# Editing a nanobody against a bS18 acetyltransferase

The target is a [ribosomal protein bS18]-alanine N-acetyltransferase from Eubacteriales. The site is a set of strands and a neighboring loop, where hydrophobic side chains lie among charged ones.

Target sequence: MRQEHIERLAEIETECFSTPWSDESLAAELSNPLAVFLVALCDGEIAGYVGMTQVIDEGYLANLAVTERFRRRGVAKALLDELICLAKENDLSFITLEVRRSNEVARRLYENFDFDEVGVRPDFYVNPVEDAILMTRIF

Starting nanobody: QVQLVESGGGLVQSGDSLRLSCTASGRVGRILFMGWYRQAPGKRRELVADIMSGGIAEYADSVKGRFTISRDNTKDTVYLQMNSLKPEDTAVYYCNAIYLGSGVDYWGKGTQVTVSS

Modelled complex:
């Protein structure tokens, strides 16, 4: 279900983005156990996505994004809920991430999913320069 | 008590290499992150690189391609291989560790790295 969902959404992306998935790209994703990629569709459009790197029992959430058109419709919550569900089924010990210090909406969202702030990475982001807050959820 | 002991700092010429190491002791448990921060005079302490126990690593943009972080979990030791050093890399380098479940950062006393032009 989880891996099959990612595969099907990745295949459908070709109509929503200018660069369609090739057979080679799909095969590389299927053969790459380190990558988890979830896509949310609303009305046939990509509304958002989340990417995570998994090594053994450790998760690193690299991106969580919702397009401007679909913000405030619970897309980010739905993506996180599915990712957490997958992480539990894959016996992850934790997931960790970075978020801009100023992004209070995302920080509150992650707190509601039991991520705790565990550190700060000074000047981690650019354009503009900003600290990253390191947040970790332990399962 | 958790102790982080750094070594490998020093004075070098621009273009040289250094290898820092740091060993954590005093607490039983999995160390979520081990890594390196640096602080130049008058600047904020900034992340250089860190590495999770499984090997996922992050680097500051200013050091990507020049620095390599690695970790030996059997010794609770983190290493920073610093190649192609520049004067702007001059700073005190601090070892950092975050234990799984602790909720706090642990820090070493720092080691000076000075790169002359």
């Amino acid at each position: 279900m989880r891996q099959e969902h990612i595969e099907r959404l990745a295949e459908i992306e070709t109509e929503c983005f200018s660069t369609p998935w090739s057979d080679e790209s799909l095969a590389a994703e299927l053969s790459n156990p380190l990558a988890v990629f979830l896509v949310a569709l609303c009305d046939g459009e990509i509304a958002g996505y989340v990417g995570m790197t998994q090594v053994i029992d450790e998760g690193y959430l690299a991106n969580l994004a919702v397009t401007e058109r679909f913000r405030r419709r619970g897309v980010a919550k739905a993506l996180l809920d599915e990712l957490i569900c997958l992480a539990k089924e894959n016996d992850l010990s934790f997931i960790t991430l970075e978020v801009r210090r100023s992004n209070e909406v995302a920080r509150r969202l992650y707190e509601n999913f039991d991520f705790d702030e565990v550190g700060v990475r000074p000047d981690f982001y650019v354009n503009p320069v900003e600290d990253a807050i390191l947040m970790t959820r332990i399962f | 008590q958790v102790q982080l002991v750094e070594s490998g700092g020093g004075l070098v010429q621009s273009g040289d290499s250094l290898r820092l190491s740091c060993t954590a002791s005093g607490r039983v448990g999995r160390i979520l992150f081990m890594g390196w921060y640096r602080q130049a005079p008058g600047k904020r302490r900034e992340l250089v690189a860190d590495i999770m126990s499984g090997g996922i690593a992050e680097y500051a943009d200013s050091v990507k391609g020049r620095f390599t972080i690695s970790r030996d979990n059997t010794k609770d030791t983190v290493y920073l291989q610093m190649n192609s050093l520049k004067p702007e890399d001059t700073a005190v380098y601090y070892c950092n560790a975050i234990y799984l479940g602790s909720g706090v950062d642990y820090w070493g006393k720092g080691t000076q790295v000075t790169v002359s032009s």

Numbering is sequential along each chain, rather than following an antibody scheme. All structures and binding effects here are inferred by computation, not observed. Each trial edits the best design so far, called the parent.

## Trial 1: R30K, E58N, D105N

The thing to know about R30K, E58N and D105N is that together they greatly strengthen the predicted interaction. Binder Glu58 hydrogen-bonds to target Tyr60 but sits near target Glu98, so neutral asparagine plausibly relieves repulsion, though that bond goes. In CDR3, Asn105 gains a hydrogen bond to the target's Val120 backbone. In CDR1, Lys30 keeps the salt bridge to target Glu58 and drops the one to Asp57. All three edits carry forward.

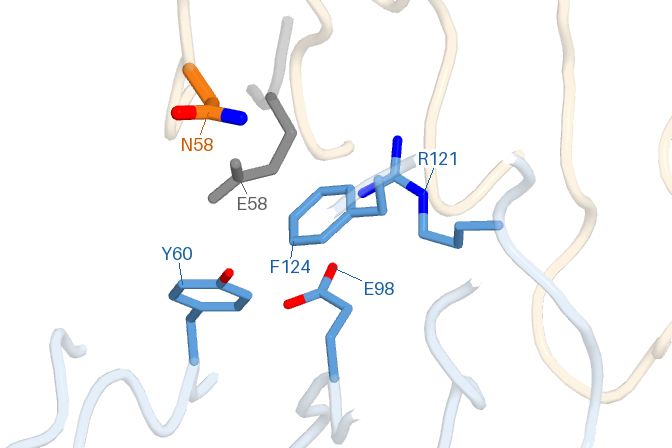
E58N near target Tyr60, Glu98, Arg121 and Phe124, with the old side chain gray, the new one orange and target residues blue. In every panel, a dashed line is a polar contact in that particular model; the text counts only contacts that most of the models share.

## Trial 2: F33L, I56L

F33L with I56L strengthens predicted binding. Both leucines touch less: binder Leu33 keeps target Arg121 but loses Thr96, and Leu56 keeps Tyr60 but loses Thr53 and Val55. Meanwhile, binder Ser53 and Gly54 gain hydrogen bonds to target Tyr60, suggesting that CDR2 settles more favorably. This becomes the parent.

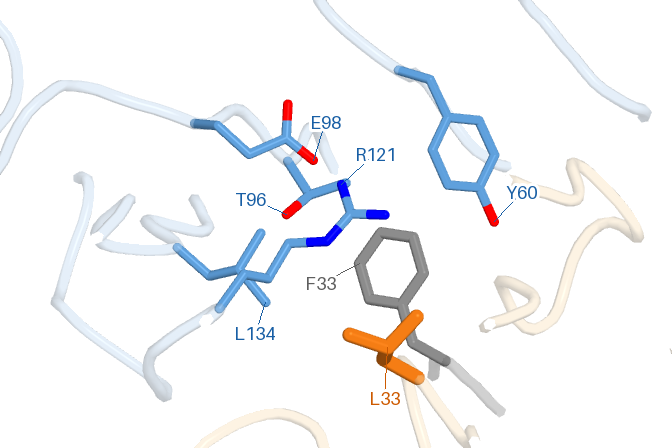
F33L beside target Thr96, Arg121 and Leu134.

## Trial 3: G29F, M52F, G101K, V104R

If G29F, M52F, G101K and V104R are made, binding is likely to be better. Binder Met52 packs only against target Tyr60, whereas the broader phenylalanine ring also reaches Arg121 and Leu134. Lys101 adds packing on target Ile138, Arg104 preserves a backbone hydrogen bond to Val118, and Phe29 makes no lasting contact. All four edits are kept.

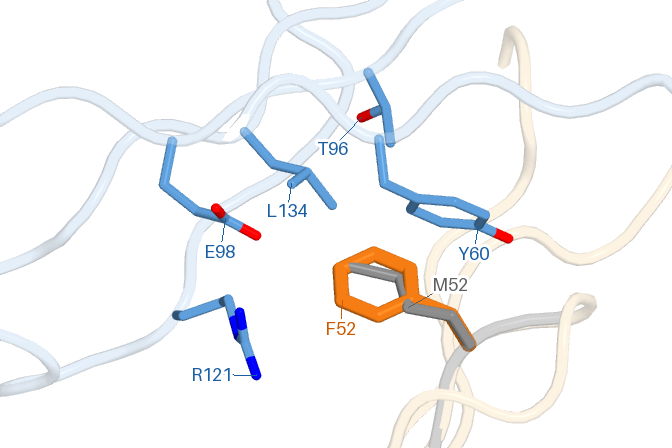
M52F among target Tyr60, Arg121 and Leu134.

## Trial 4: D50Y, F52E, Y99V, L100I

Together, D50Y, F52E, Y99V and L100I greatly weaken the predicted interaction, and no reliable pose emerges. Tyrosine cannot reproduce binder Asp50's salt bridge to target Arg121, and glutamate puts a charge where Phe52's ring packs. Either could be costly, though the two CDR3 edits may contribute. The parent stays.

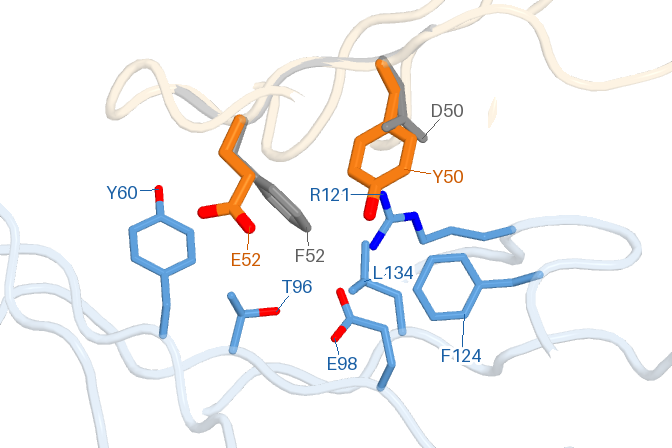
F52E and D50Y, laid onto the parent's pose, near target Tyr60, Glu98 and Arg121.

## Trial 5: L32R, S53L, G54Y, L56V

L32R, S53L, G54Y and L56V sharply weaken predicted binding, leaving the pose uncertain. Arginine brings charge to binder Leu32's largely hydrophobic seat on target Phe94, Thr96 and Leu134. The bulkier residues at 53 and 54 may also disrupt CDR2's hydrogen bonds to target Glu58 and Tyr60.

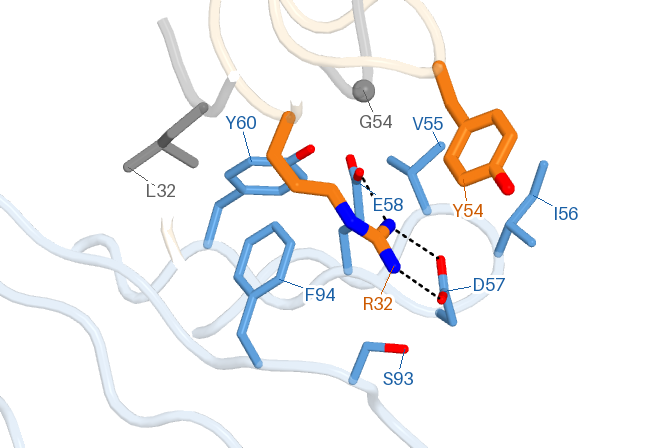
L32R and G54Y near target Val55, Glu58, Tyr60 and Phe94.

## Trial 6: L32E, N58I, K101W, N105M

With L32E, N58I, K101W and N105M, binding is likely to be far poorer, and the nanobody cannot be placed with confidence. Binder position 32 now carries the opposite charge, which probably suits the patch around target Phe94 no better. Methionine also lacks the amide with which binder Asn105 can bond to the target's Val120 backbone.

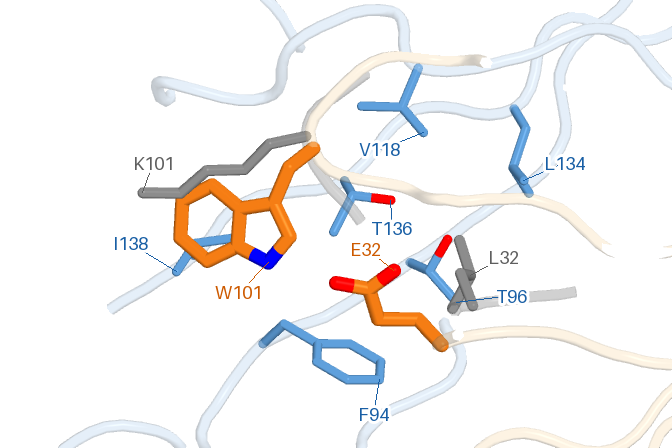
L32E and K101W near target Phe94, Leu134 and Ile138.

## Trial 7: L33R, S53R, I98G, L100R

The combination of L33R, S53R, I98G and L100R leaves a much weaker predicted interaction and no dependable pose. Glycine removes the binder side chain covering target Val118, Gly119 and Leu134. Arginine replaces the leucine resting on target Phe94 and Ile138, and at binder position 33 it may repel target Arg121.

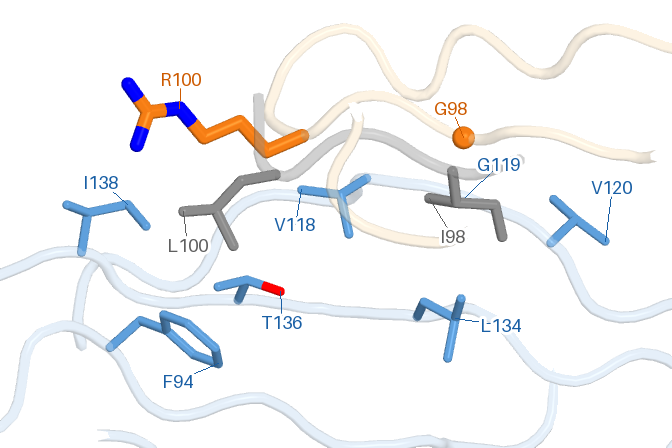
L100R and I98G near target Phe94, Val118, Leu134 and Ile138.

## Trial 8: F52M, K101G, R104V

F52M, K101G and R104V weaken predicted binding. They undo trial 3 except for G29F. Binder Met52 keeps target Tyr60 but loses Arg121 and Leu134, while Gly101 lets go of Ile138. The earlier gain therefore seems to depend on this trio, though no single member can claim it. The parent keeps all three of its residues.

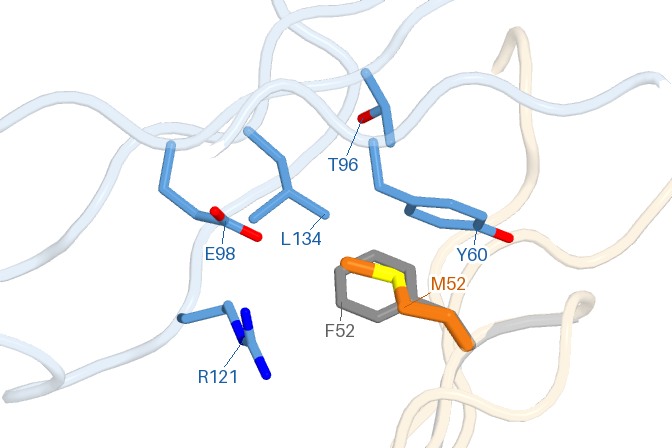
F52M beside target Tyr60, Arg121 and Leu134.

## Trial 9: S53G, G54L, S102A, R104P

If S53G, G54L, S102A and R104P are made, binding is likely to be poorer. Binder Leu54 finds packing on target Val55, Ile56 and Glu58, but positions 53 and 54 lose their hydrogen bonds to Glu58 and Tyr60. Proline has no backbone NH, and both binder 103 and 104 lose their bonds to target Val118. The new packing apparently cannot compensate.

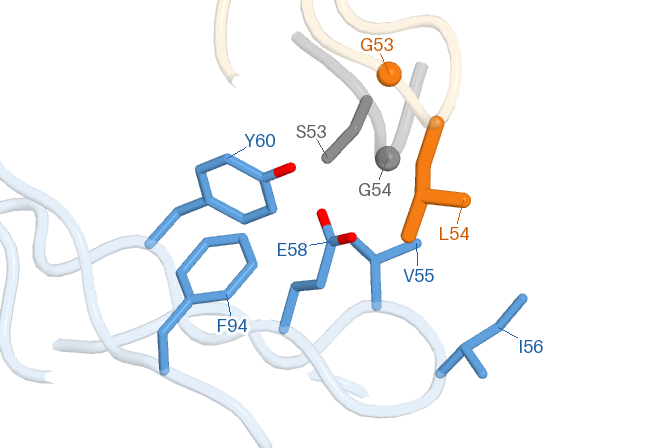
G54L and S53G near target Val55, Ile56, Glu58 and Tyr60.

## Trial 10: D50Y, G54Y, N105W

D50Y, G54Y and N105W greatly weaken the predicted interaction, with no trustworthy pose. Each puts a large ring at a polar contact: the salt bridge to target Arg121, the backbone bonds to Glu58 and Tyr60, and the bond to Val120. Crowding and lost polar partners are both plausible causes.

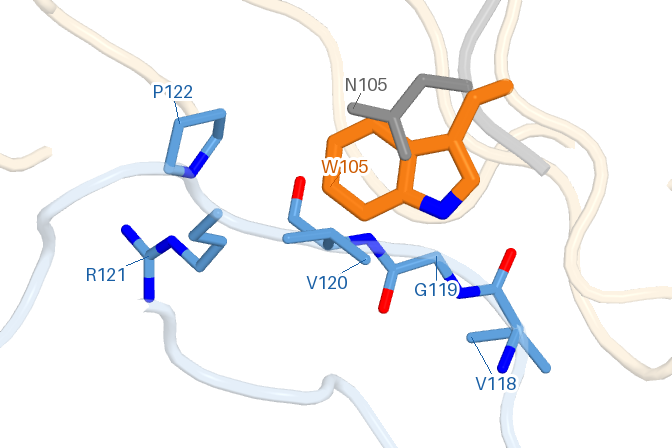
N105W, laid onto the parent's pose, beside target Val120, Arg121 and Pro122.

## Trial 11: L33I, D50M, G103S, R104K

L33I, D50M, G103S and R104K weaken predicted binding by a wide margin. Binder Met50 still touches target Arg121 but cannot pair with its charge. Ile33 shifts from Arg121 to Leu134, and binder Phe52 loses both while gaining Thr96. Ser103 and Lys104 only graze target Val118. Even modest edits can apparently loosen several contacts at once.

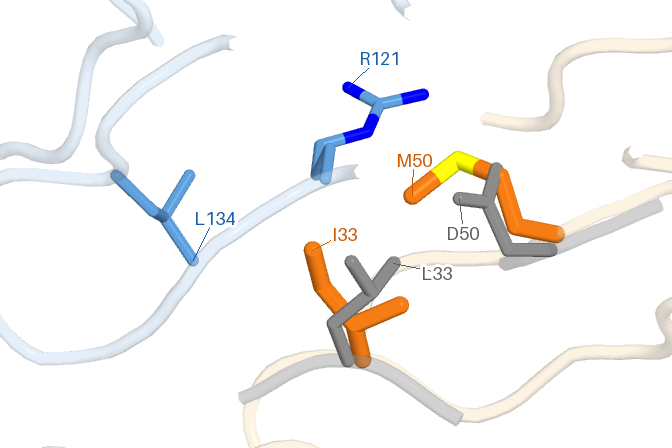
L33I and D50M with target Arg121 and Leu134.

## Trial 12: D50W, S53I, L56V, I98T

With D50W, S53I, L56V and I98T, binding is likely to be far poorer, and the pose is unresolved. The binder gives up Asp50's charge and Ser53's hydroxyl. Threonine is also smaller and more polar than isoleucine, probably a worse match for target Val118 and Leu134.

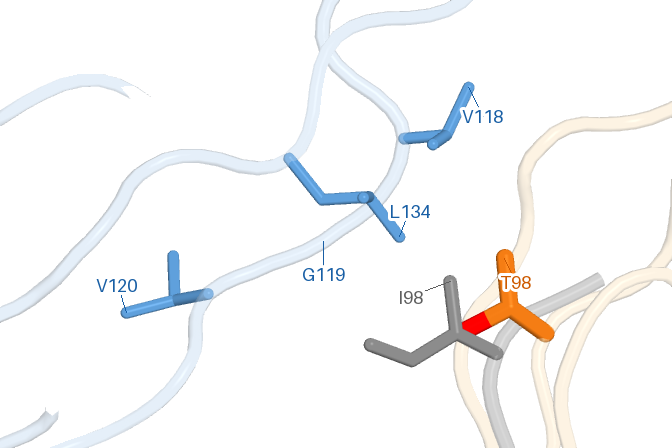
I98T near target Val118, Gly119 and Leu134.

## Trial 13: A57T, S102A, G103P

A57T, S102A and G103P leave the predicted interaction essentially alone. Binder position 57 has no stable target contact before or after, and 102 only brushes target Val118. Pro103 loses glycine's backbone bond to Val118, which suggests that this bond is dispensable. The parent is retained.

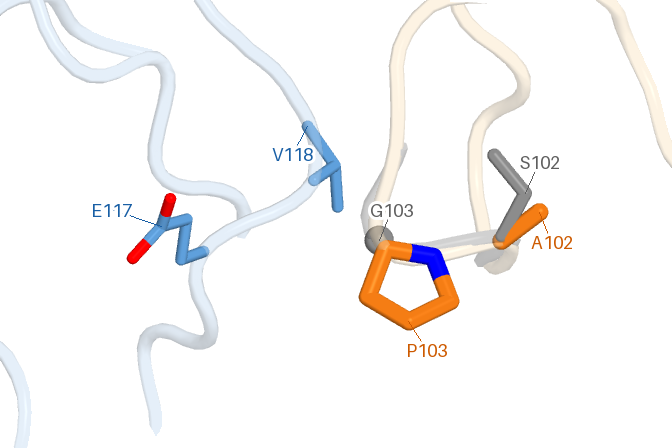
G103P and S102A beside target Glu117 and Val118.

## Trial 14: I31V, S102A, G103P

I31V, S102A and G103P leave predicted binding about unchanged. Neither isoleucine nor valine at binder position 31 holds on to the target. Pro103 again gives up the bond to target Val118 without apparent net cost, and the parent stays.

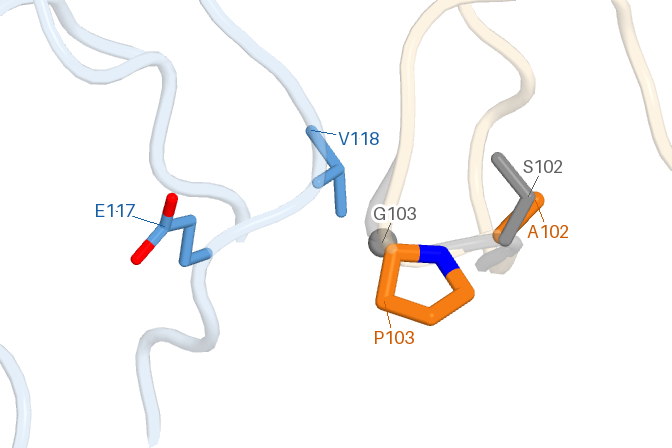
G103P and S102A next to target Glu117 and Val118.

## Trial 15: F52L, S53T, L100G

If F52L, S53T and L100G are made, binding is likely to be much poorer, with no convincing pose. Leucine offers less surface than binder Phe52, and glycine erases Leu100's means of packing on target Phe94 and Ile138. Threonine keeps a hydroxyl, so thinner packing is the more obvious suspect.

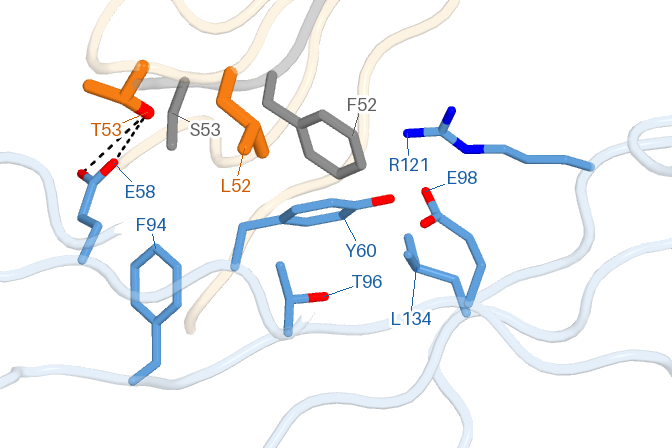
F52L and S53T near target Glu58, Tyr60, Arg121 and Leu134.

## Trial 16: L32M, D50R, K101W

L32M, D50R and K101W greatly weaken the predicted interaction and yield no secure placement. Binder Arg50 would face target Arg121, turning attraction into likely repulsion. Every variant replacing Asp50 has fared much worse, although always with other edits, here a bulky tryptophan where Lys101 meets target Ile138.

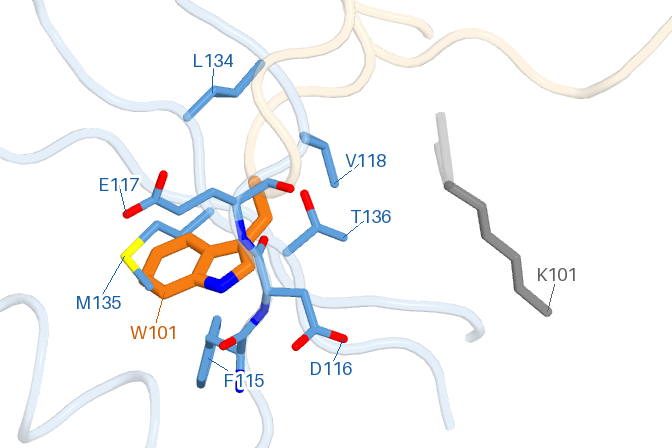
K101W, laid onto the parent's pose, near target Glu117, Val118 and Thr136.

## Trial 17: L32M, F52Y, S53G, G103L

L32M, F52Y, S53G and G103L sharply weaken predicted binding, and the pose is again uncertain. Glycine removes binder Ser53's hydroxyl from target Glu58 and Tyr60, while tyrosine adds a hydroxyl to a ring packed against target Leu134. The parent's contacts do not reveal which edit matters most.

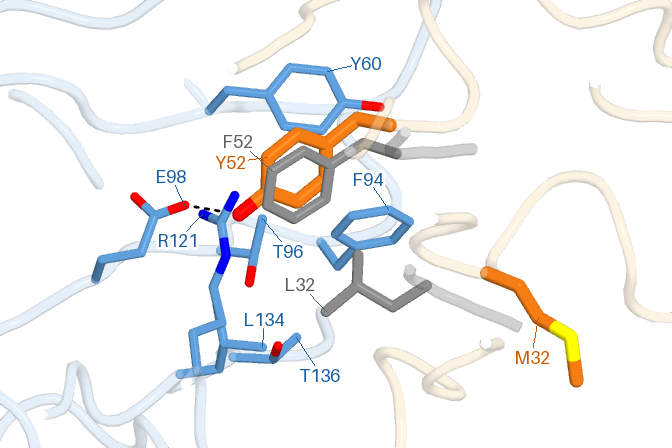
F52Y and L32M near target Tyr60, Phe94, Thr96 and Leu134.

## The best design

The trial 3 design is the best overall, with a confidently modelled interface and far better predicted binding than the start. It carries G29F, R30K, F33L, M52F, I56L, E58N, G101K, V104R and D105N.

Final sequence: QVQLVESGGGLVQSGDSLRLSCTASGRVFKILLMGWYRQAPGKRRELVADIFSGGLANYADSVKGRFTISRDNTKDTVYLQMNSLKPEDTAVYYCNAIYLKSGRNYWGKGTQVTVSS

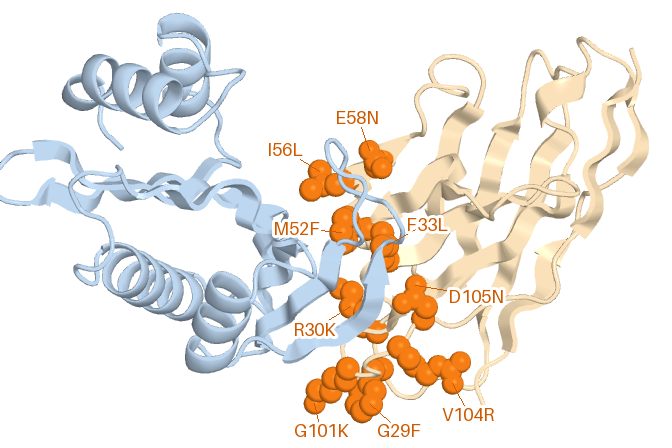
The final complex, with the target pale blue, the binder pale orange and side chains that differ from the start as orange spheres.

## What this target wants

Because the edits come in groups, each single-position preference is an inference. The predictions favor hydrophobic packing across the target's strands: binder Leu32 and Leu100 on Phe94, Ile98 on Val118 and Leu134, and Phe52 spanning Tyr60, Arg121 and Leu134. Binder Leu33, Leu56 and Lys101 add packing around these.

For polar contacts, they favor an acid at binder 50 facing target Arg121, with binder Lys30 and Arg44 pairing with target Glu58 and Asp123. Small Ser53 and Gly54 in the binder suit hydrogen bonding to target Glu58 and Tyr60. CDR3 meets the target backbone through position 104 at Val118 and Asn105 at Val120. Binder positions 31, 57 and 102 tolerate the mild edits tried, and 103 accepts proline.

The predictions argue against charging or shrinking the main hydrophobic residues, replacing Asp50, adding bulk at 53 and 54, or leaving an acid at binder 58 near target Glu98.